Designing an antibody Fv against a Streptomyces DUF2087 protein

A lone histidine sits on a helix among several arginines at this site on a DUF2087 domain-containing protein from Streptomyces. The binder is an antibody Fv with a heavy chain (HC) and a light chain (LC), each numbered sequentially. Every structure and binding effect described here is computed, not measured.

Target sequence: MSARGQEARLQRLLDEMRSHGGRWNTARVHALYRGPGWGAPQTGTARRDLAELHRRGHLTQHGPEDGRYYHLRKEGRR

Starting design and first baseline: VH: QVQLVQSGAEVKKPGASVKVSCKASGYIFTDFYMHWVRQAPGQGLEWMGYILALVDDIKYNEKFKGKATMTSDTSASTAYMELSSLRSDDTAVYYCARGTPDIGAILYWGQGTTVTVSS VL: DIVMTQSPSTLSASVGDRVTITCKASQSIDDDLAWYQQKPGKAPKLLISDATTLQSGVPSRFSGSGSGTEFTLTISSLQPDDFATYFCQQDSKDTSTFGQGTKLEIK

What does HC L52Y/R98A/D102F do? It underperforms badly in silico. The variant cannot be placed reliably, so its contacts are unknown. In the baseline, HC Leu52 rests against target Ala27, while HC Arg98 and Asp102 form salt bridges with target Asp66 and Arg47, respectively. Removing those charge pairs is a plausible cause.

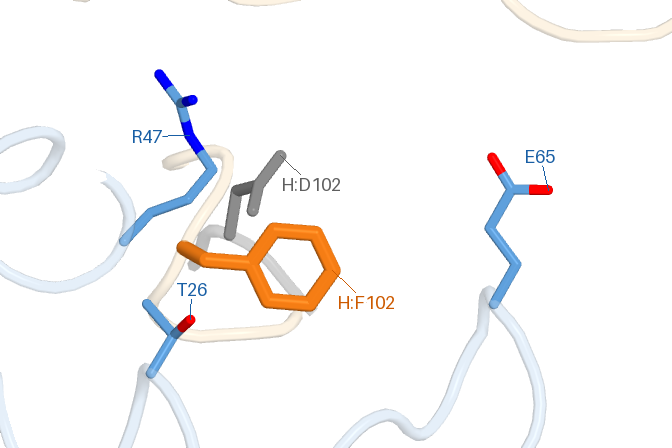
HC D102F is overlaid on the baseline pose near target Thr26, Arg47 and Glu65, with the old side chain gray, the new one orange and target residues blue. Each close-up shows one of several predicted models, with close polar atoms joined by dashes; some don't hold up in repeat predictions, and the text doesn't count them.

How does HC Y33F/L52D/I103H fare? Predicted affinity is far lower, again without a dependable structure. All the original side chains lie against target Ala27, and HC Tyr33 and Ile103 also meet target His30. Aspartate and histidine may be too polar for this patch, though no substitution can be singled out.

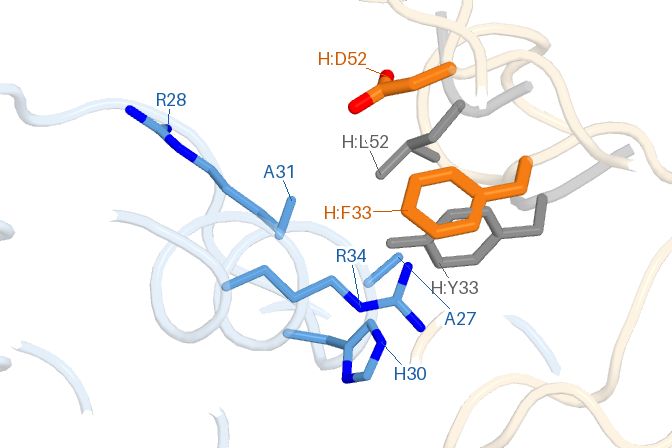
HC Y33F/L52D is overlaid on the baseline pose beside target Ala27, Arg28, His30, Ala31 and Arg34.

What about HC L52F? It is predicted to improve binding and becomes the baseline. Leucine reaches only target Ala27, whereas phenylalanine also covers Arg28 and Ala31. The small alanines probably leave room for a broad ring to lie along the helix. Elsewhere, HC Ile28 gains contact with target Arg23, and HC Tyr33 loses its packing against target His30.

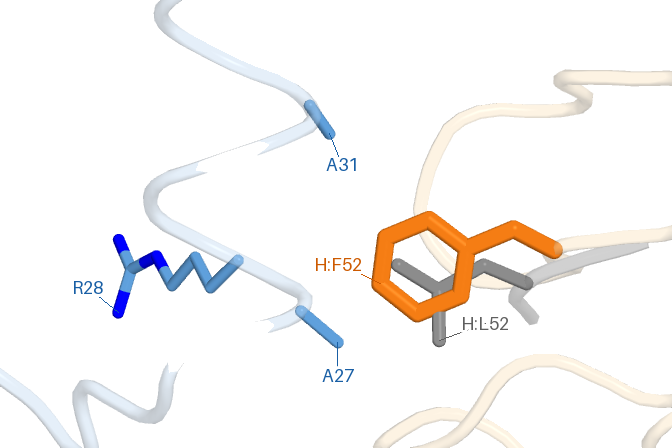
HC L52F is shown with target Ala27, Arg28 and Ala31.

What follows from HC K59W/P101Y? The pair is expected to hurt and is dropped. HC Trp59 reaches target Arg34, where lysine has no steady contact. HC Tyr101 keeps the backbone hydrogen bond to target Thr26 but gives up proline's fit against Asp66 and Gly67. That loss may outweigh the gains, which include a salt bridge from HC Asp102 to target Arg47.

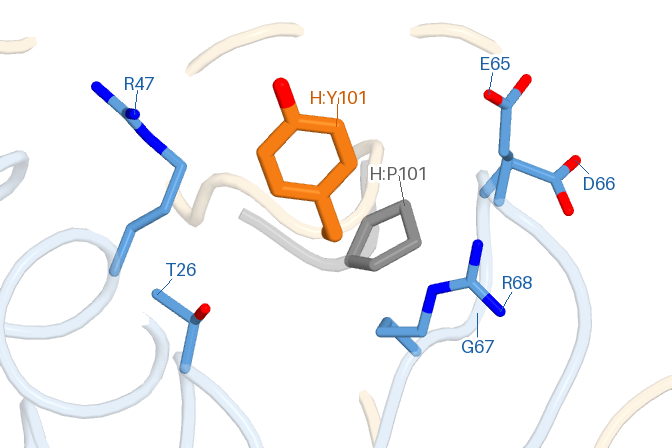
HC P101Y appears with target Thr26, Arg47 and Glu65 through Arg68.

How does HC R98K compare? It underperforms in silico. Arginine donates a hydrogen bond to the backbone of target Asp66, which lysine only grazes. Both are positive, so the reach and bonding geometry of arginine seem to matter beyond charge.

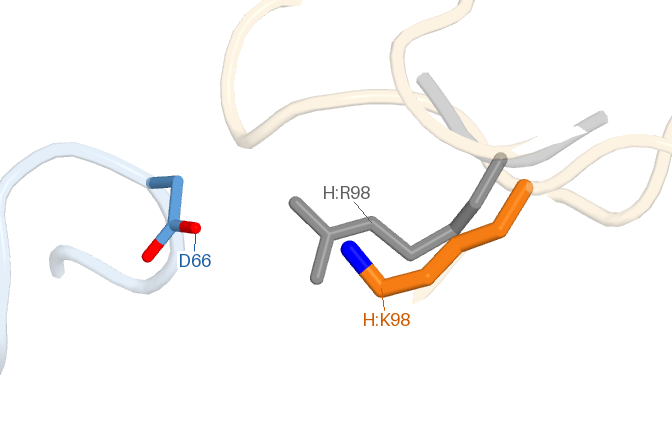
HC R98K is shown beside target Asp66.

What happens with HC P101S and LC D94S? Predicted affinity is lower. HC Ser101 still meets target Thr26 and Gly67 but loses Asp66. LC Ser94 offers target Arg34 a hydrogen bond in place of aspartate's packing and salt bridge. Either loss could explain the result.

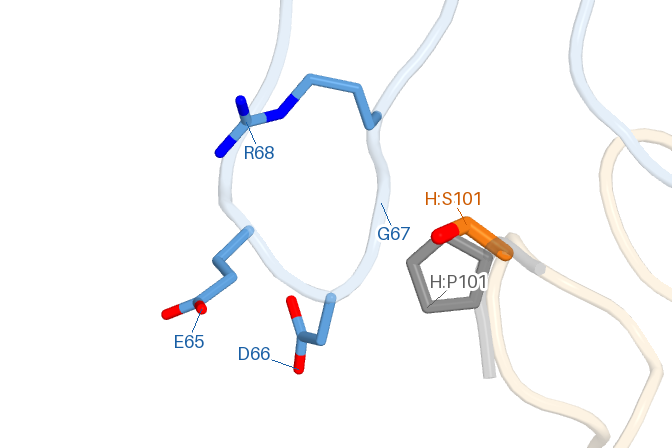
HC P101S appears with target Glu65 through Arg68.

And HC Y50H/P101M with LC D32S? Predicted binding is about the same, so the baseline stays. HC His50 hydrogen bonds to target Arg34, which tyrosine only brushes. HC Met101 keeps contact with target Asp66 and Gly67 and adds Asn25, but loses the bond to Thr26. LC Ser32 gives up a hydrogen bond to the backbone of target Gly44. Gains and losses may cancel.

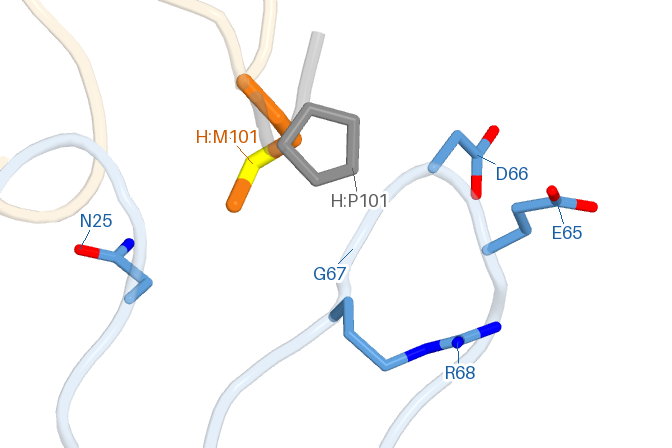
HC P101M is shown with target Asn25 and Glu65 through Arg68.

What is the effect of HC D57L/G104T? The variant outperforms the baseline in silico, and both substitutions are carried forward. HC Asp57 hardly reaches target Arg34, while leucine settles against both Ala31 and Arg34. An arginine's hydrocarbon stem can suit a nonpolar partner, which may explain the gain. HC position 104 merely trades a faint contact with target Thr43 for one with Arg47. HC Tyr33 may also contribute, as it now rests against target His30 and hydrogen bonds to it and to the Ala31 backbone.

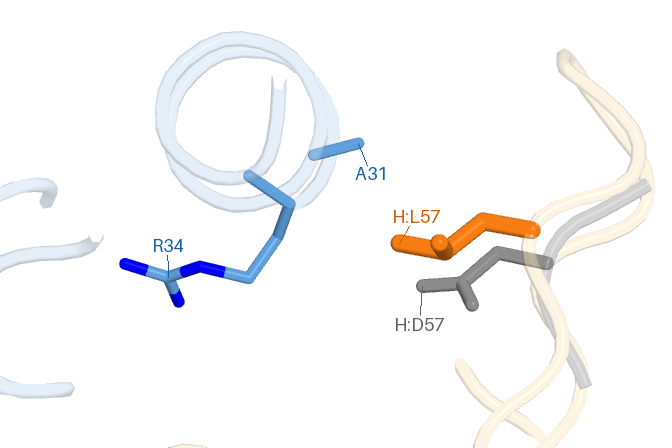
HC D57L appears beside target Ala31 and Arg34.

Where does HC I103L with LC S92D lead? It is roughly level in silico and is not kept. Leucine preserves isoleucine's contacts with target Thr26, His30 and Thr43 but loses Ala27. LC Asp92 only skims target Gln42 and Thr43, without serine's backbone hydrogen bonds to Thr43. The contacts do not explain why these losses cost so little.

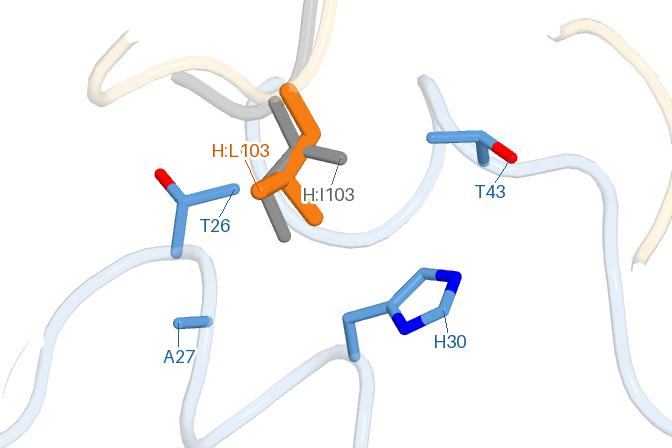
HC I103L is shown among target Thr26, Ala27, His30 and Thr43.

What does LC D94P do? It is predicted to impair binding. Aspartate lies against target Arg34, and proline scarcely reaches it. Proline also removes a negative charge near that arginine and restricts the loop's backbone, either of which could add to the cost.

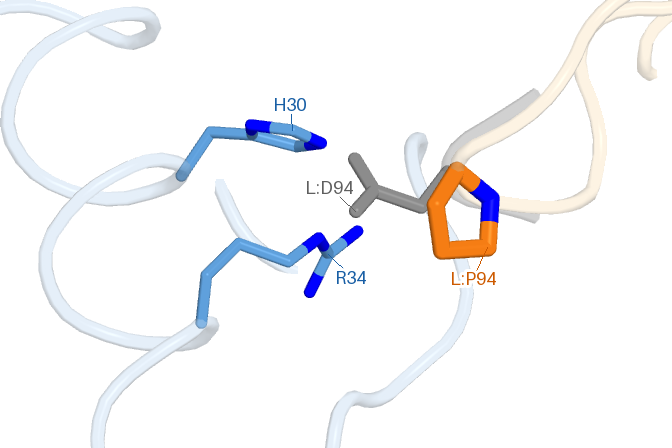
LC D94P appears with target His30 and Arg34.

How does HC L54K with LC D30F/D94Y fare? Predicted affinity is higher, and this variant becomes the baseline. Where aspartate meets only target Arg34, LC Tyr94 spreads across His30, Arg34 and Ala40 and hydrogen bonds to the backbones of His30 and Arg34. A ring tipped with a hydroxyl seems well suited here. LC Phe30 replaces a hydrogen bond to target Gln42 with packing. HC Lys54 keeps leucine's contact with target Arg28 but brings positive charge near it and Arg23. This variant alone cannot apportion the credit.

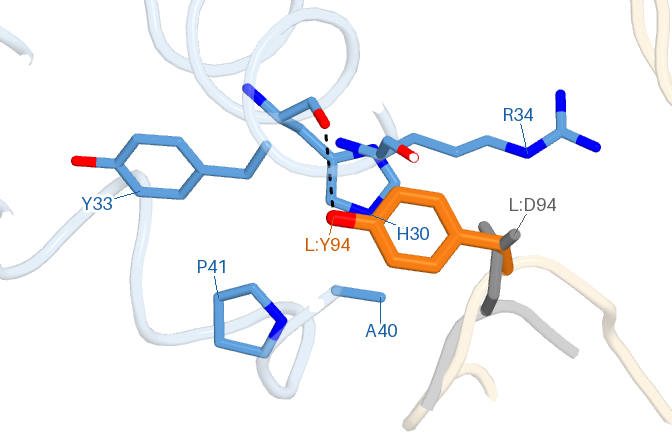
LC D94Y is shown with target His30, Tyr33, Arg34, Ala40 and Pro41.

What about the reversal, HC K54L? It is expected to hurt, so lysine stays. Leucine still lies against target Arg28 and removes the apparent repulsion, so the local contacts do not explain the outcome. The cause may be indirect, since HC Ile28 loses contact with target Arg23 and LC Asp32 loses a hydrogen bond to target Gln42.

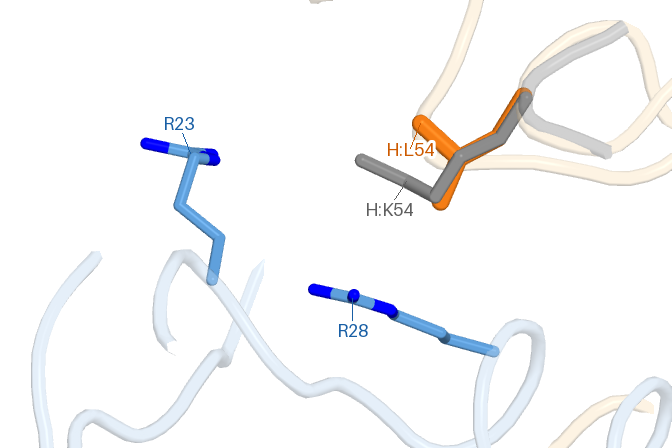
HC K54L appears beside target Arg23 and Arg28.

What comes of LC F30G/D91Q/S92D? This variant underperforms in silico. Glycine has no side chain to replace the ring against target Gln42, and LC positions 91 and 92 lose their backbone hydrogen bonds to target Thr43. The LC's hold on this stretch probably loosens. LC S92D also occurs in an earlier neutral variant, so it may not be the main cause.

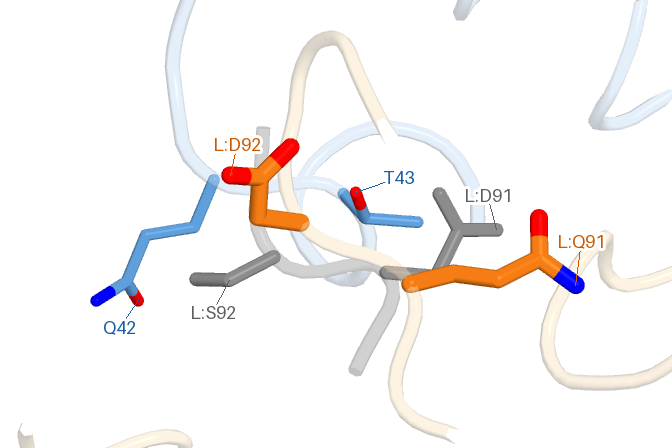
LC D91Q/S92D is shown with target Gln42 and Thr43.

How does HC V55W/Y108T with LC F30Y compare? It is predicted to impair binding severely, and no trustworthy complex emerges. In the baseline, HC Val55 grazes target Ala31, HC Tyr108 hydrogen bonds to target Asp66, and LC Phe30 covers target Gln42. Tryptophan might crowd the helix and threonine might fall short of Asp66, but these are guesses.

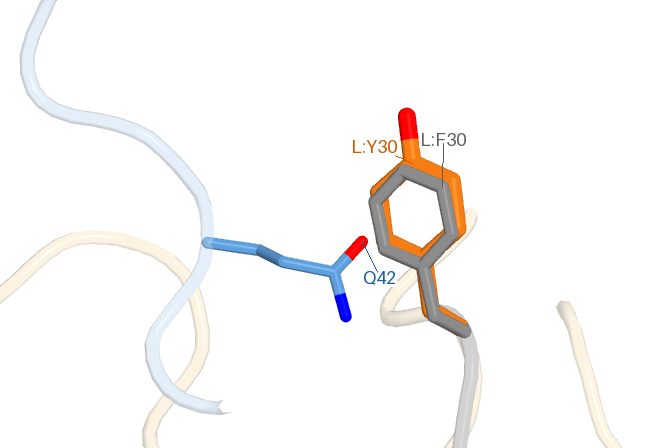
LC F30Y is overlaid on the baseline pose beside target Gln42.

And HC Y33R/Y108T with LC D50S? Predicted affinity is much lower. HC Arg33 keeps a hydrogen bond to target His30 but loses the ring's packing there and its bond to the Ala31 backbone. HC Thr108 no longer reaches target Asp66, and LC Ser50 loses a faint contact with target Arg47. LC Tyr94 also loses its hydrogen bonds to the target backbone. HC Y108T appears in both this steep decline and the previous one, making it a suspect, though it is never tested alone.

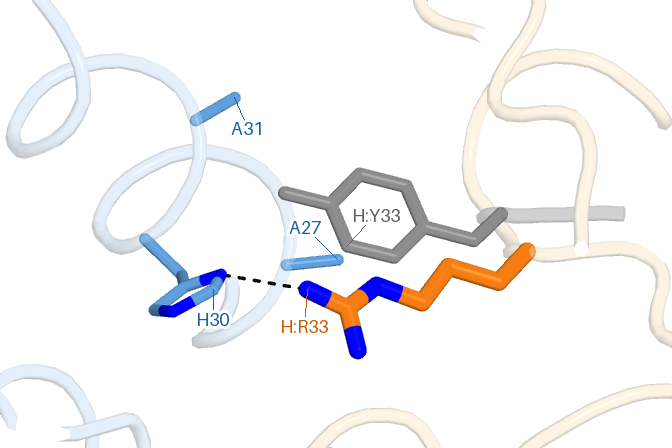
HC Y33R appears with target Ala27, His30 and Ala31.

The best design overall carries HC L52F/L54K/D57L/G104T and LC D30F/D94Y. It far outperforms the start in silico, with moderate confidence in its predicted interface.

Final design: VH: QVQLVQSGAEVKKPGASVKVSCKASGYIFTDFYMHWVRQAPGQGLEWMGYIFAKVDLIKYNEKFKGKATMTSDTSASTAYMELSSLRSDDTAVYYCARGTPDITAILYWGQGTTVTVSS VL: DIVMTQSPSTLSASVGDRVTITCKASQSIFDDLAWYQQKPGKAPKLLISDATTLQSGVPSRFSGSGSGTEFTLTISSLQPDDFATYFCQQDSKYTSTFGQGTKLEIK

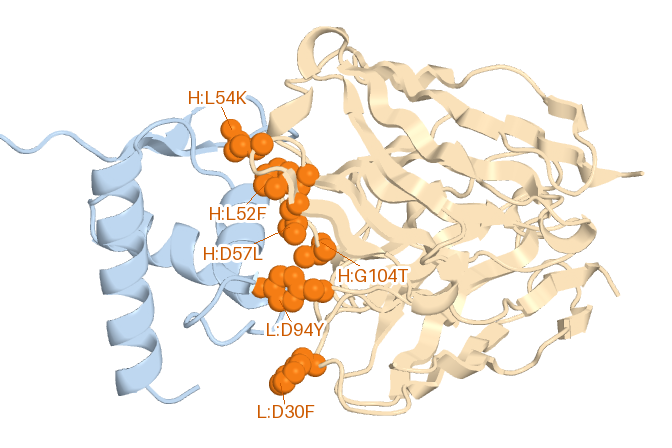
The final complex has the target in pale blue and the binder in pale orange, with side chains that differ from the start as orange spheres.

What does this target want from a binder? Along the target helix from Ala27 to Arg34, the predictions favor aromatic and nonpolar side chains: HC Tyr33, Phe52, Leu57 and Ile103, and LC Tyr94. At target Asp66 they favor HC Arg98, Pro101 and probably Tyr108. At target Gln42 and Thr43 they favor a ring at LC position 30 and backbone hydrogen bonds from LC positions 91 and 92. Single substitutions directly support HC Phe52, Lys54 and Arg98, while the other preferences rest on combined changes.

The predictions argue against lysine at HC position 98, proline at LC position 94 and, less certainly, polar replacements around target Ala27. Charge matching alone is a poor guide, since lysine is favored over leucine at HC position 54 even beside target arginines.